The target is the transcription elongation factor GreA/GreB C-terminal domain-containing protein from Chitinophagaceae.

Target sequence: MKSIKNNAAIMLATNDYDLILANIRQATGPITFNQKDAAELEAELKKAKVVPIENLPGDVVRLDSKVTVRDDESTKMLDLTVVIPSKADLKKKMISVLSPIGTALLGYRKGQQISWRVPSGNKMFTIMEVSNPSA

Starting minibinder: SPFRKLMYYLERAIEEAESEEERRKYERMYRAYRRGYEEGVEEIRREARSPEEERRLINKFEKDLFIIASLNGALPDVQPDEALQ

This is the structural model for those sequences.
């Protein structure tokens, strides 16, 4: 049950790109990260448009973003924070960027939809709000 | 409760795993979500200003955990919204 991402290049801040790539490389140990997911994320990073943080639009999902997503069918909302693995914390809904949710959200913007494959077909989620930390 | 349903589905996933690797994956998820729930409820109880706020916050938190688990592939063959019924 994975998100269905389009092939469009995402936009990333330079330091986020470096940090995510480093975490992927650390996660290639024997048992902690799915090799298929790692290769997919790394391929997406290779296509990314990497820019200085001051050139990144404020509504792009990045590391430490607080994100609100809406299930478009039910209109129910989910709030979460996208973080590096060492900061992951389920009690605070801080979700690893290497997880399926984190990978699906990374680099997308407020107003964009994500198609998520589930057993019954596809579900559509919309990014309703992105709150990024102050520079 | 949404959390009891989450644990039930993870228990089923562990029992029905087709490989040792898959079983260990679901076991790690089970422990992570149980711990996340216990810690989150403890924090809510410590910080909530009324019994009504506590109940509302715990219920929302349980639903959010179920959705997160489903979207992260912890609950095969379970729709994200099934826990909310």
């Amino acid at each position: 049950m994975k998100s269905i991402k389009n092939n469009a290049a995402i936009m990333l801040a330079t330091n986020d790109y470096d940090l995510i790539l480093a975490n992927i490389r650390q996660a290639t140990g024997p048992i902690t990260f799915n090799q298929k997911d790692a290769a997919e994320l790394e391929a997406e990073l290779k296509k990314a448009k990497v820019v200085p943080i001051e050139n990144l639009p404020g509504d792009v999902v990045r590391l430490d973003s607080k994100v609100t997503v809406r299930d478009d069918e039910s209109t129910k909302m989910l709030d979460l924070t996208v973080v590096i693995p060492s900061k992951a914390d389920l009690k605070k809904k801080m979700i690893s960027v290497l997880s399926p949710i984190g990978t699906a959200l990374l680099g997308y913007r407020k107003g964009q939809q994500i198609s998520w494959r589930v057993p019954s077909g596809n579900k559509m989620f919309t990014i309703m709000e992105v709150s990024n930390p102050s520079a | 409760s949404p959390f009891r349903k989450l644990m039930y589905y993870l228990e089923r996933a562990i029992e029905e795993a087709e490989s040792e690797e898959e079983r260990r994956k679901y076991e790690r998820m089970y422990r992570a979500y149980r711990r996340g729930y216990e810690e989150g409820v403890e924090e809510i109880r410590r910080e909530a200003r009324s019994p009504e706020e506590e109940r509302r916050l715990i219920n929302k938190f349980e639903k959010d955990l179920f959705i997160i688990a489903s979207l992260n592939g912890a609950l095969p063959d379970v729709q994200p919204d099934e826990a909310l019924q």

All structures and binding effects described here are inferred by computation, not measured.

## Trial 1: L71→M and L84→I

What the binder mutations L71→M and L84→I produce is essentially unaltered predicted binding, so the starting design remains the reference, the best design so far. Like leucine, M71 rests against target I101, W116 and F125 and keeps a backbone hydrogen bond to W116, suggesting that this hydrophobic patch accepts either flexible aliphatic chain. I84 largely lets go of target K76, at no evident net cost.

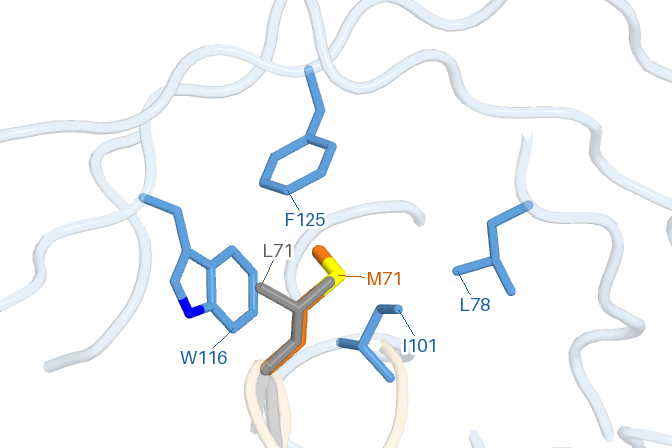
L71→M beside target L78, I101, W116 and F125, with the old side chain gray, the new one orange and target residues blue. These views use one predicted model apiece and draw its polar contacts as dashes; a bond that most other predictions lack is treated as absent in the text.

## Trial 2: D64→A and P80→A

D64→A with P80→A is predicted to render the binder far less potent than the reference. Binder D64 normally lies against target L78 and forms a salt bridge with K93, while binder P80 meets target V118 and K123. Alanine cannot supply that charge pairing, a plausible cause, but the variant has no reliable bound model and either mutation could be responsible.

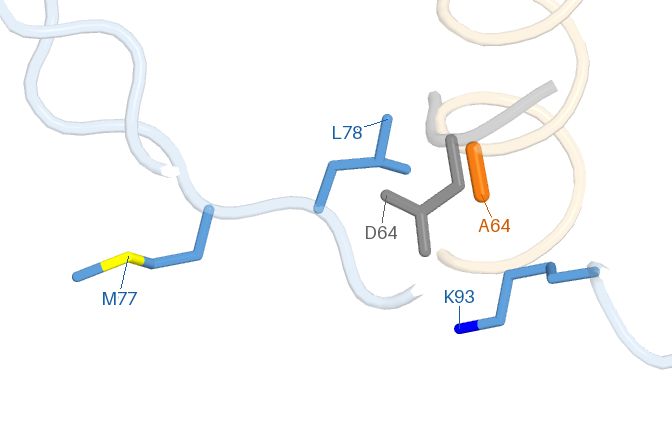
D64→A with target M77, L78 and K93.

## Trial 3: Y33→Q and E39→K

Computed against the reference, Y33→Q with E39→K comes out strongly negative for binding. The variant cannot be placed with confidence, so the clues are the old contacts on binder helix 2: Y33 leans on target L90, and E39 pairs with target K91. The mutations remove an aromatic surface and would put two lysines side by side, and both effects may hurt.

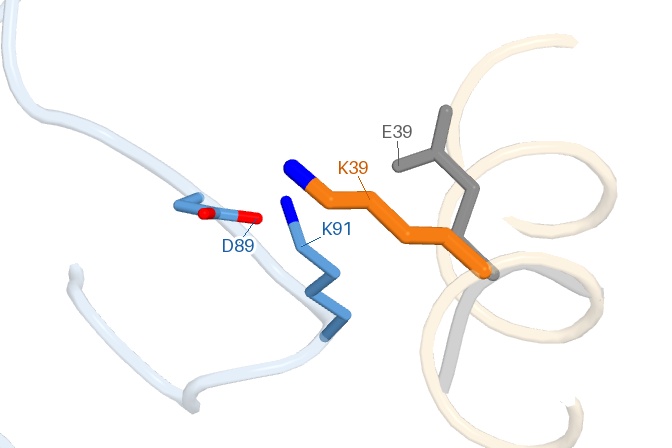
E39→K laid onto the reference pose, near target D89 and K91.

## Trial 4: K60→M and N72→L

Applied to helix 3, K60→M and N72→L are predicted to be highly detrimental to binding. In the reference, K60 hydrogen-bonds to the backbone of target M77, and binder N72 to that of target I101. Neither replacement side chain can donate a hydrogen bond, which could explain the loss, although the new binding geometry is uncertain.

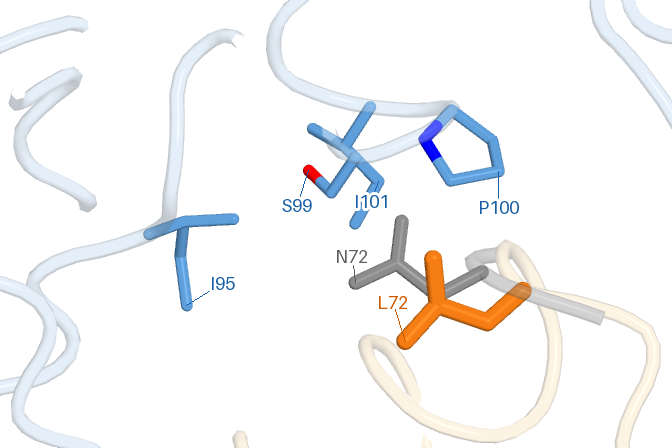
N72→L laid onto the reference pose, among target I95, S99, P100 and I101.

## Trial 5: E39→D and D77→S

In this binder, E39→D with D77→S sharply reduces predicted binding. Aspartate keeps the charge of E39 but is one methylene shorter, so it may reach target K91 poorly. The binder's loop residue D77 only grazes target P119, though it could help shape its own loop. With no dependable model of the complex, both explanations remain open.

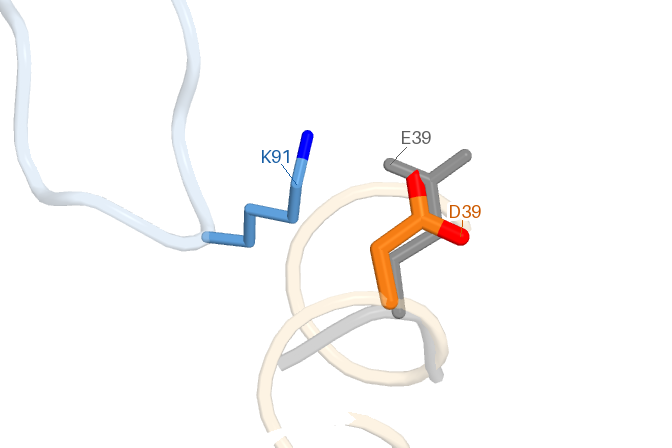
E39→D laid onto the reference pose, next to target K91.

## Trial 6: Y33→L and G40→E

Carrying Y33→L and G40→E, the design is expected to be a much weaker binder than the reference. No convincing bound arrangement emerges. Leucine is hydrophobic but may not cover target L90 as the tyrosine ring does. Binder G40 sits at the edge of target K91, and whatever attraction a glutamate offers there does not rescue the pair.

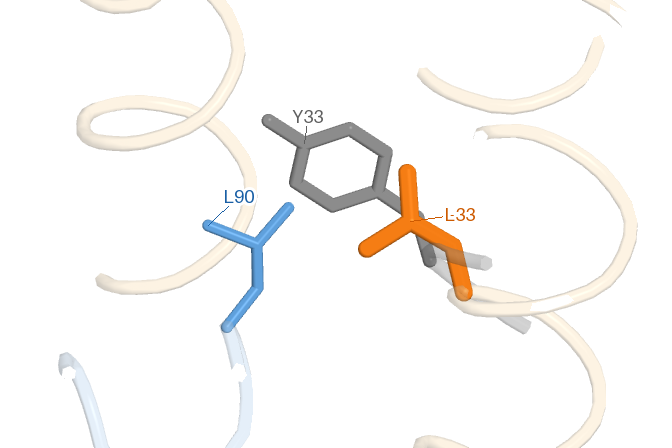
Y33→L opposite target L90.

## Trial 7: G36→A and N72→T

What G36→A and N72→T produce is weaker predicted binding. The new methyl of A36 settles against target L90 and K91, which glycine scarcely reaches. T72 still touches target I101 but gives up the hydrogen bond to its backbone and the contact with target P100. Binder K60 also loses its bond to target M77. These losses seem to outweigh the added packing.

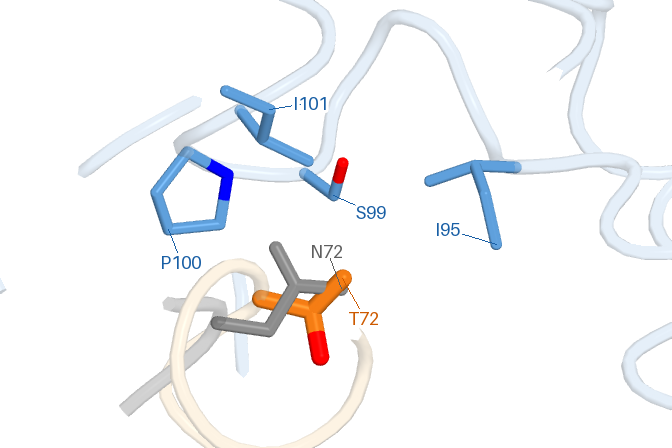
N72→T with target I95, S99, P100 and I101.

## Trial 8: G36→D and L71→F

G36→D with L71→F renders the binder far less potent than the reference in the prediction, and leaves its placement unresolved. Aspartate would bring a charge up against the nonpolar target L90. A rigid phenylalanine may also fit poorly among target I101, W116 and F125, where leucine and methionine are both accommodated.

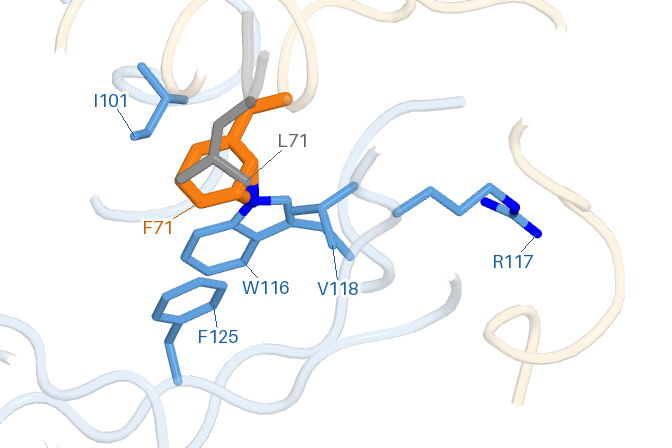
L71→F with target I101, W116, R117, V118 and F125.

## Trial 9: I68→V and N72→E

For I68→V with N72→E, the computed outcome is heavily negative for binding. Binder I68 nestles among target L78, K93, I95 and I101, and valine would fill less of that space. E72 replaces a neutral amide with a carboxylate beside target P100 and I101, where shedding water could be costly. Both are inferences, since the variant has no trustworthy pose.

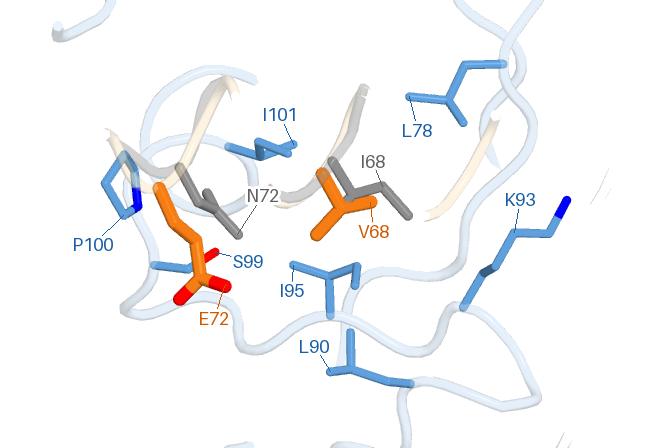
N72→E and I68→V laid onto the reference pose, with target residues including L78, I95, P100 and I101.

## Trial 10: E39→D and L71→R

Applied together, E39→D and L71→R are predicted to be very damaging to binding, and no well-defined complex results. Arginine would push a charge into the hydrophobic patch around target W116. However, E39→D also appears in the large loss of trial 5, so the arginine cannot be blamed on its own.

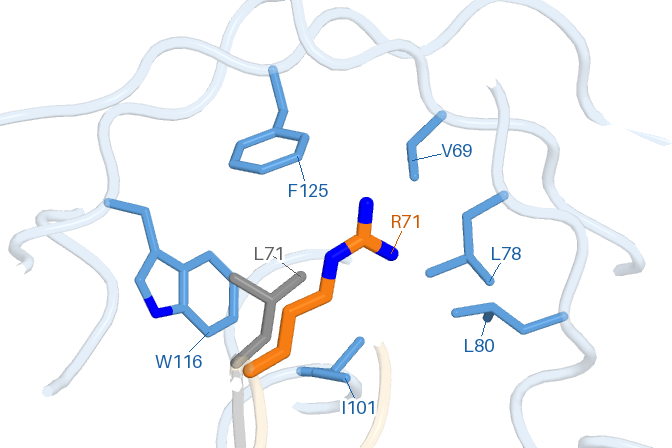
L71→R laid onto the reference pose, with target V69, L78, L80, I101, W116 and F125.

## Trial 11: G40→Q and V78→L

G40→Q with V78→L reduces modelled binding, so the start is still the reference. Q40 now presses on target K91, whose salt bridge switches from binder E39 to E43, and binder L65 loses target L90. The binder's loop position 78 makes no lasting target contact either way. The added bulk at position 40 may be disturbing its neighbours.

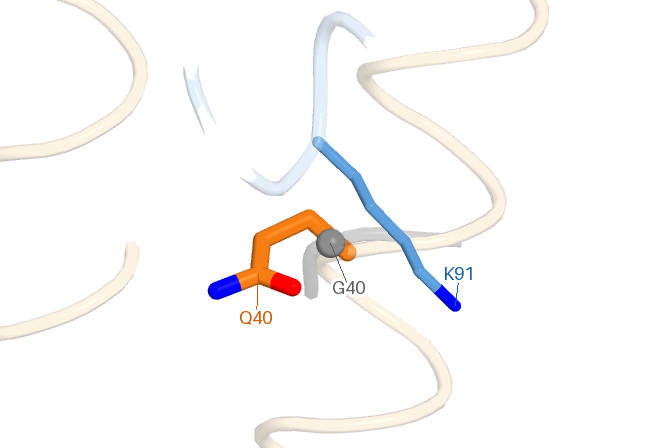
G40→Q beside target K91.

## Trial 12: G36→A and K63→R

Carrying G36→A and K63→R, the design is predicted to be a stronger binder, and it becomes the reference. A36 again fills the space against target L90 and K91. Binder K63 has no persistent partner, and R63 lies near the like-charged target K76, which does not explain a gain. The alanine is the more plausible contributor, and that would point to N72→T as the liability in trial 7, but neither is tested alone.

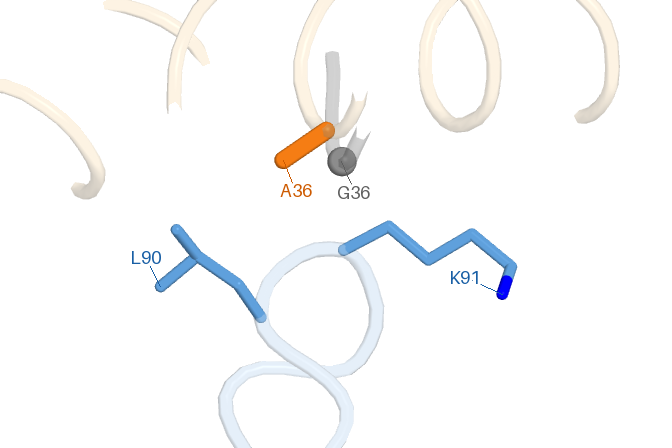
G36→A with target L90 and K91.

## Trial 13: M29→I and S70→F

What M29→I and S70→F produce is tighter predicted binding, and both are carried forward. On helix 3, S70 has no consistent target contact, whereas F70 reaches target M1 and V118. Binder P80 also picks up contact with V118. Burying more nonpolar surface is a reasonable explanation. Position 29 stays off the interface, though an indirect effect on helix 2 is possible.

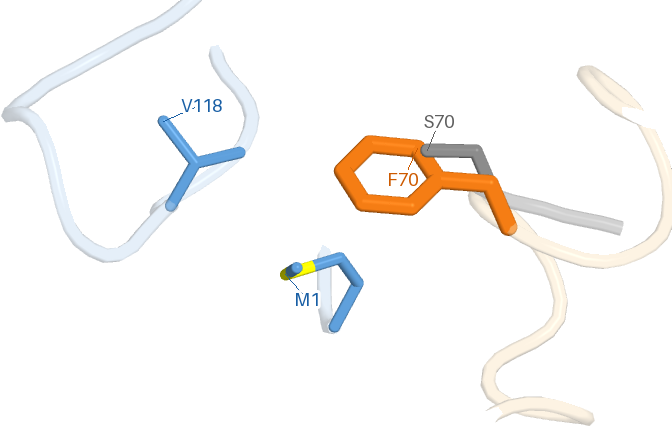
S70→F with target M1 and V118.

## Trial 14: F70→W and Q79→D

F70→W with Q79→D is expected to render the binder more potent, and this variant takes over as the reference. The larger indole keeps target V118 and exchanges M1 for W116, K123 and F125, joining binder L71 on the aromatic patch. Binder Q79 by now only brushes target P119 and S120, and its replacement has no regular partner. Nearby, binder D81 gains a salt bridge with target K123, despite approaching the acidic target D71. Broader packing and the new charge pair may both help.

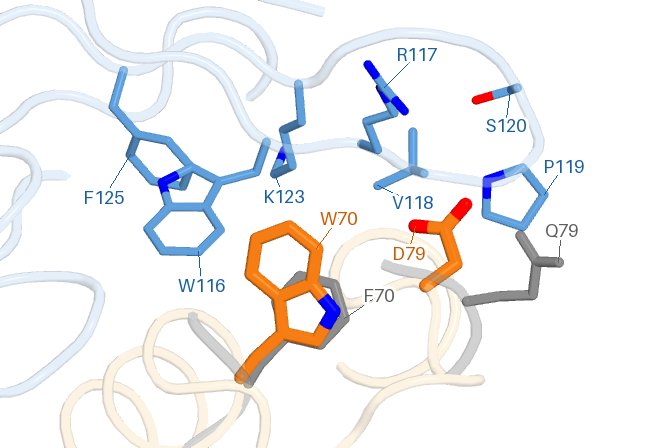
F70→W and Q79→D with target residues including W116, V118, S120, K123 and F125.

## Trial 15: A36→Y and E39→W

Computed against this reference, A36→Y with E39→W is strongly negative for binding. Two large rings would have to fit against target L90 and K91, and the salt bridge from binder E39 would disappear. Crowding and lost charge pairing are likely causes, though there is no credible bound structure to check.

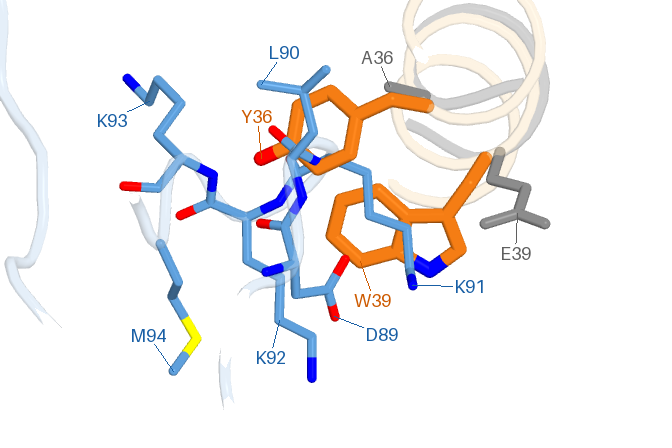
A36→Y and E39→W laid onto the reference pose, along target D89 through M94.

## Trial 16: L65→D and P80→Q

L65→D and P80→Q are predicted to be severely detrimental to binding, with no settled docking geometry. Binder L65 helps cover target L90, a job poorly suited to a carboxylate. Binder P80 rests on target K123, and replacing it may also loosen the start of helix 4.

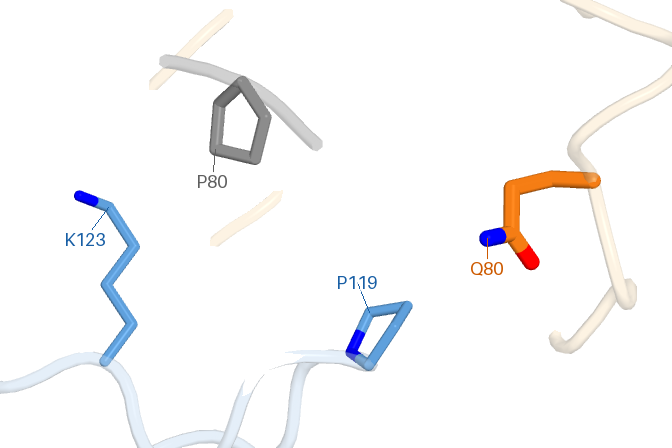
P80→Q laid onto the reference pose, near target P119 and K123.

## Trial 17: F61→Y and I67→M

In this binder, F61→Y with I67→M does not appreciably alter predicted binding, and neither is kept. Y61 retains the ring contact with target K91 and adds a hydrogen bond to its backbone. M67 reaches target F125, whereas I67 only skims target L78. The contacts do not explain the flat result, though desolvating a hydroxyl and ordering a methionine may offset the gains.

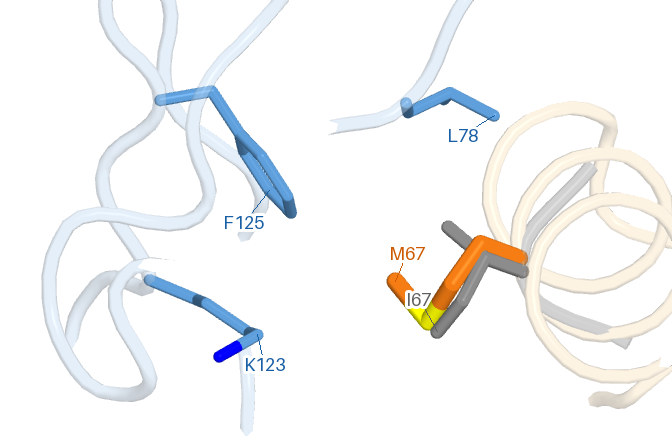
I67→M with target L78, K123 and F125.

## Trial 18: Y33→V and N72→Y

Carrying Y33→V and N72→Y, the design is modelled as a far weaker binder than the reference. V33 hardly reaches target L90. Y72 spreads over target L90, I95, S99 and I101 and bonds to the S96 backbone, but forfeits asparagine's hydrogen bonds to S99 and I101. Binder I68 also loses target I95. The new contacts apparently cannot replace the original ones.

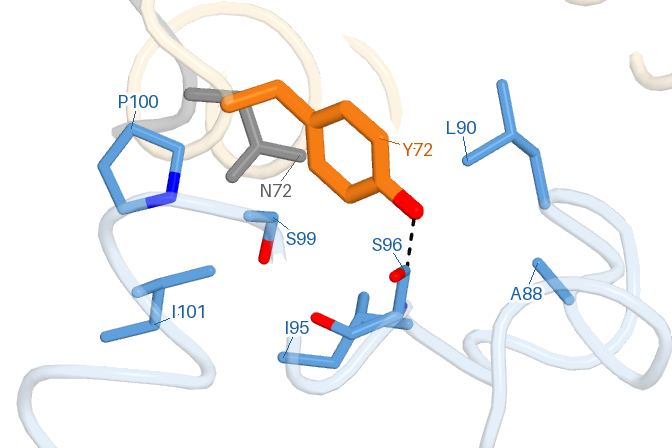
N72→Y with target residues including L90, I95, S96, S99 and I101.

## Trial 19: D64→W and D81→W

What D64→W and D81→W produce is much weaker predicted binding. W64 contacts target L78, L90, K93 and I95, and W81 meets target D71 and K123, but the salt bridges to both lysines are gone. The binder shifts, separating its A36 from target K91 and breaking its K60 bond to target M77. Bulk seems a poor substitute for charge pairing here.

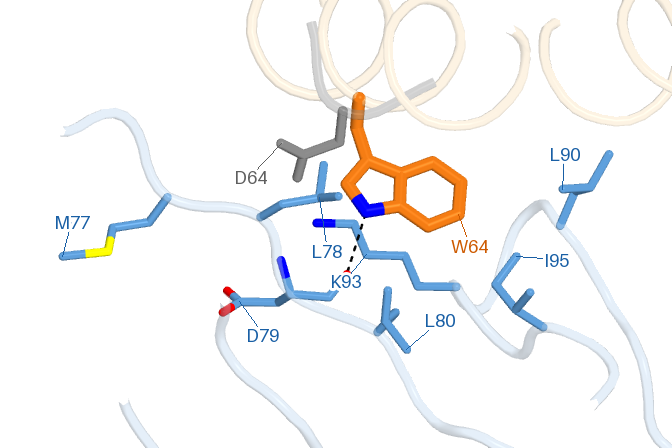
D64→W with target residues including L78, D79, L90, K93 and I95.

## The overall best design

The trial 14 variant ranks highest, with far better predicted binding than the start. It carries M29→I, G36→A, K63→R, S70→W and Q79→D.

Final sequence: SPFRKLMYYLERAIEEAESEEERRKYERIYRAYRRAYEEGVEEIRREARSPEEERRLINKFERDLFIIAWLNGALPDVDPDEALQ

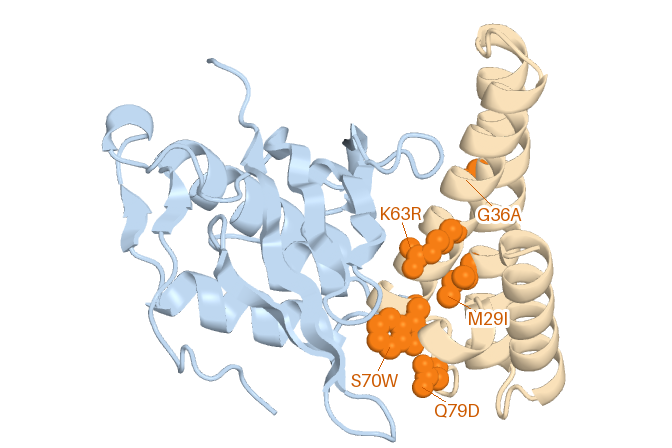
The final complex, with the target pale blue, the binder pale orange and side chains that differ from the start as orange spheres.

Because the mutations come in pairs, preferences at single positions are inferences. On binder helix 3, the predictions favor a hydrophobic face: I68 against target L78 and I95, leucine or methionine at 71 against target I101, W116 and F125, and a large aromatic at 70, preferably tryptophan. They also favor specific polar partners, with N72 bonding to target S99 and the I101 backbone, K60 to the target M77 backbone, and binder D64 and D81 pairing with target K93 and K123.

Around the target's L90 and K91 loop, the favored binder residues are tyrosine at 33, alanine at 36, glutamate at 39, glycine at 40, phenylalanine or tyrosine at 61, and leucine at 65. The predictions argue against putting charges on the hydrophobic contacts, crowding positions 36 and 40, shortening or removing the salt-bridging acids, and trading the N72 amide for extra contact area.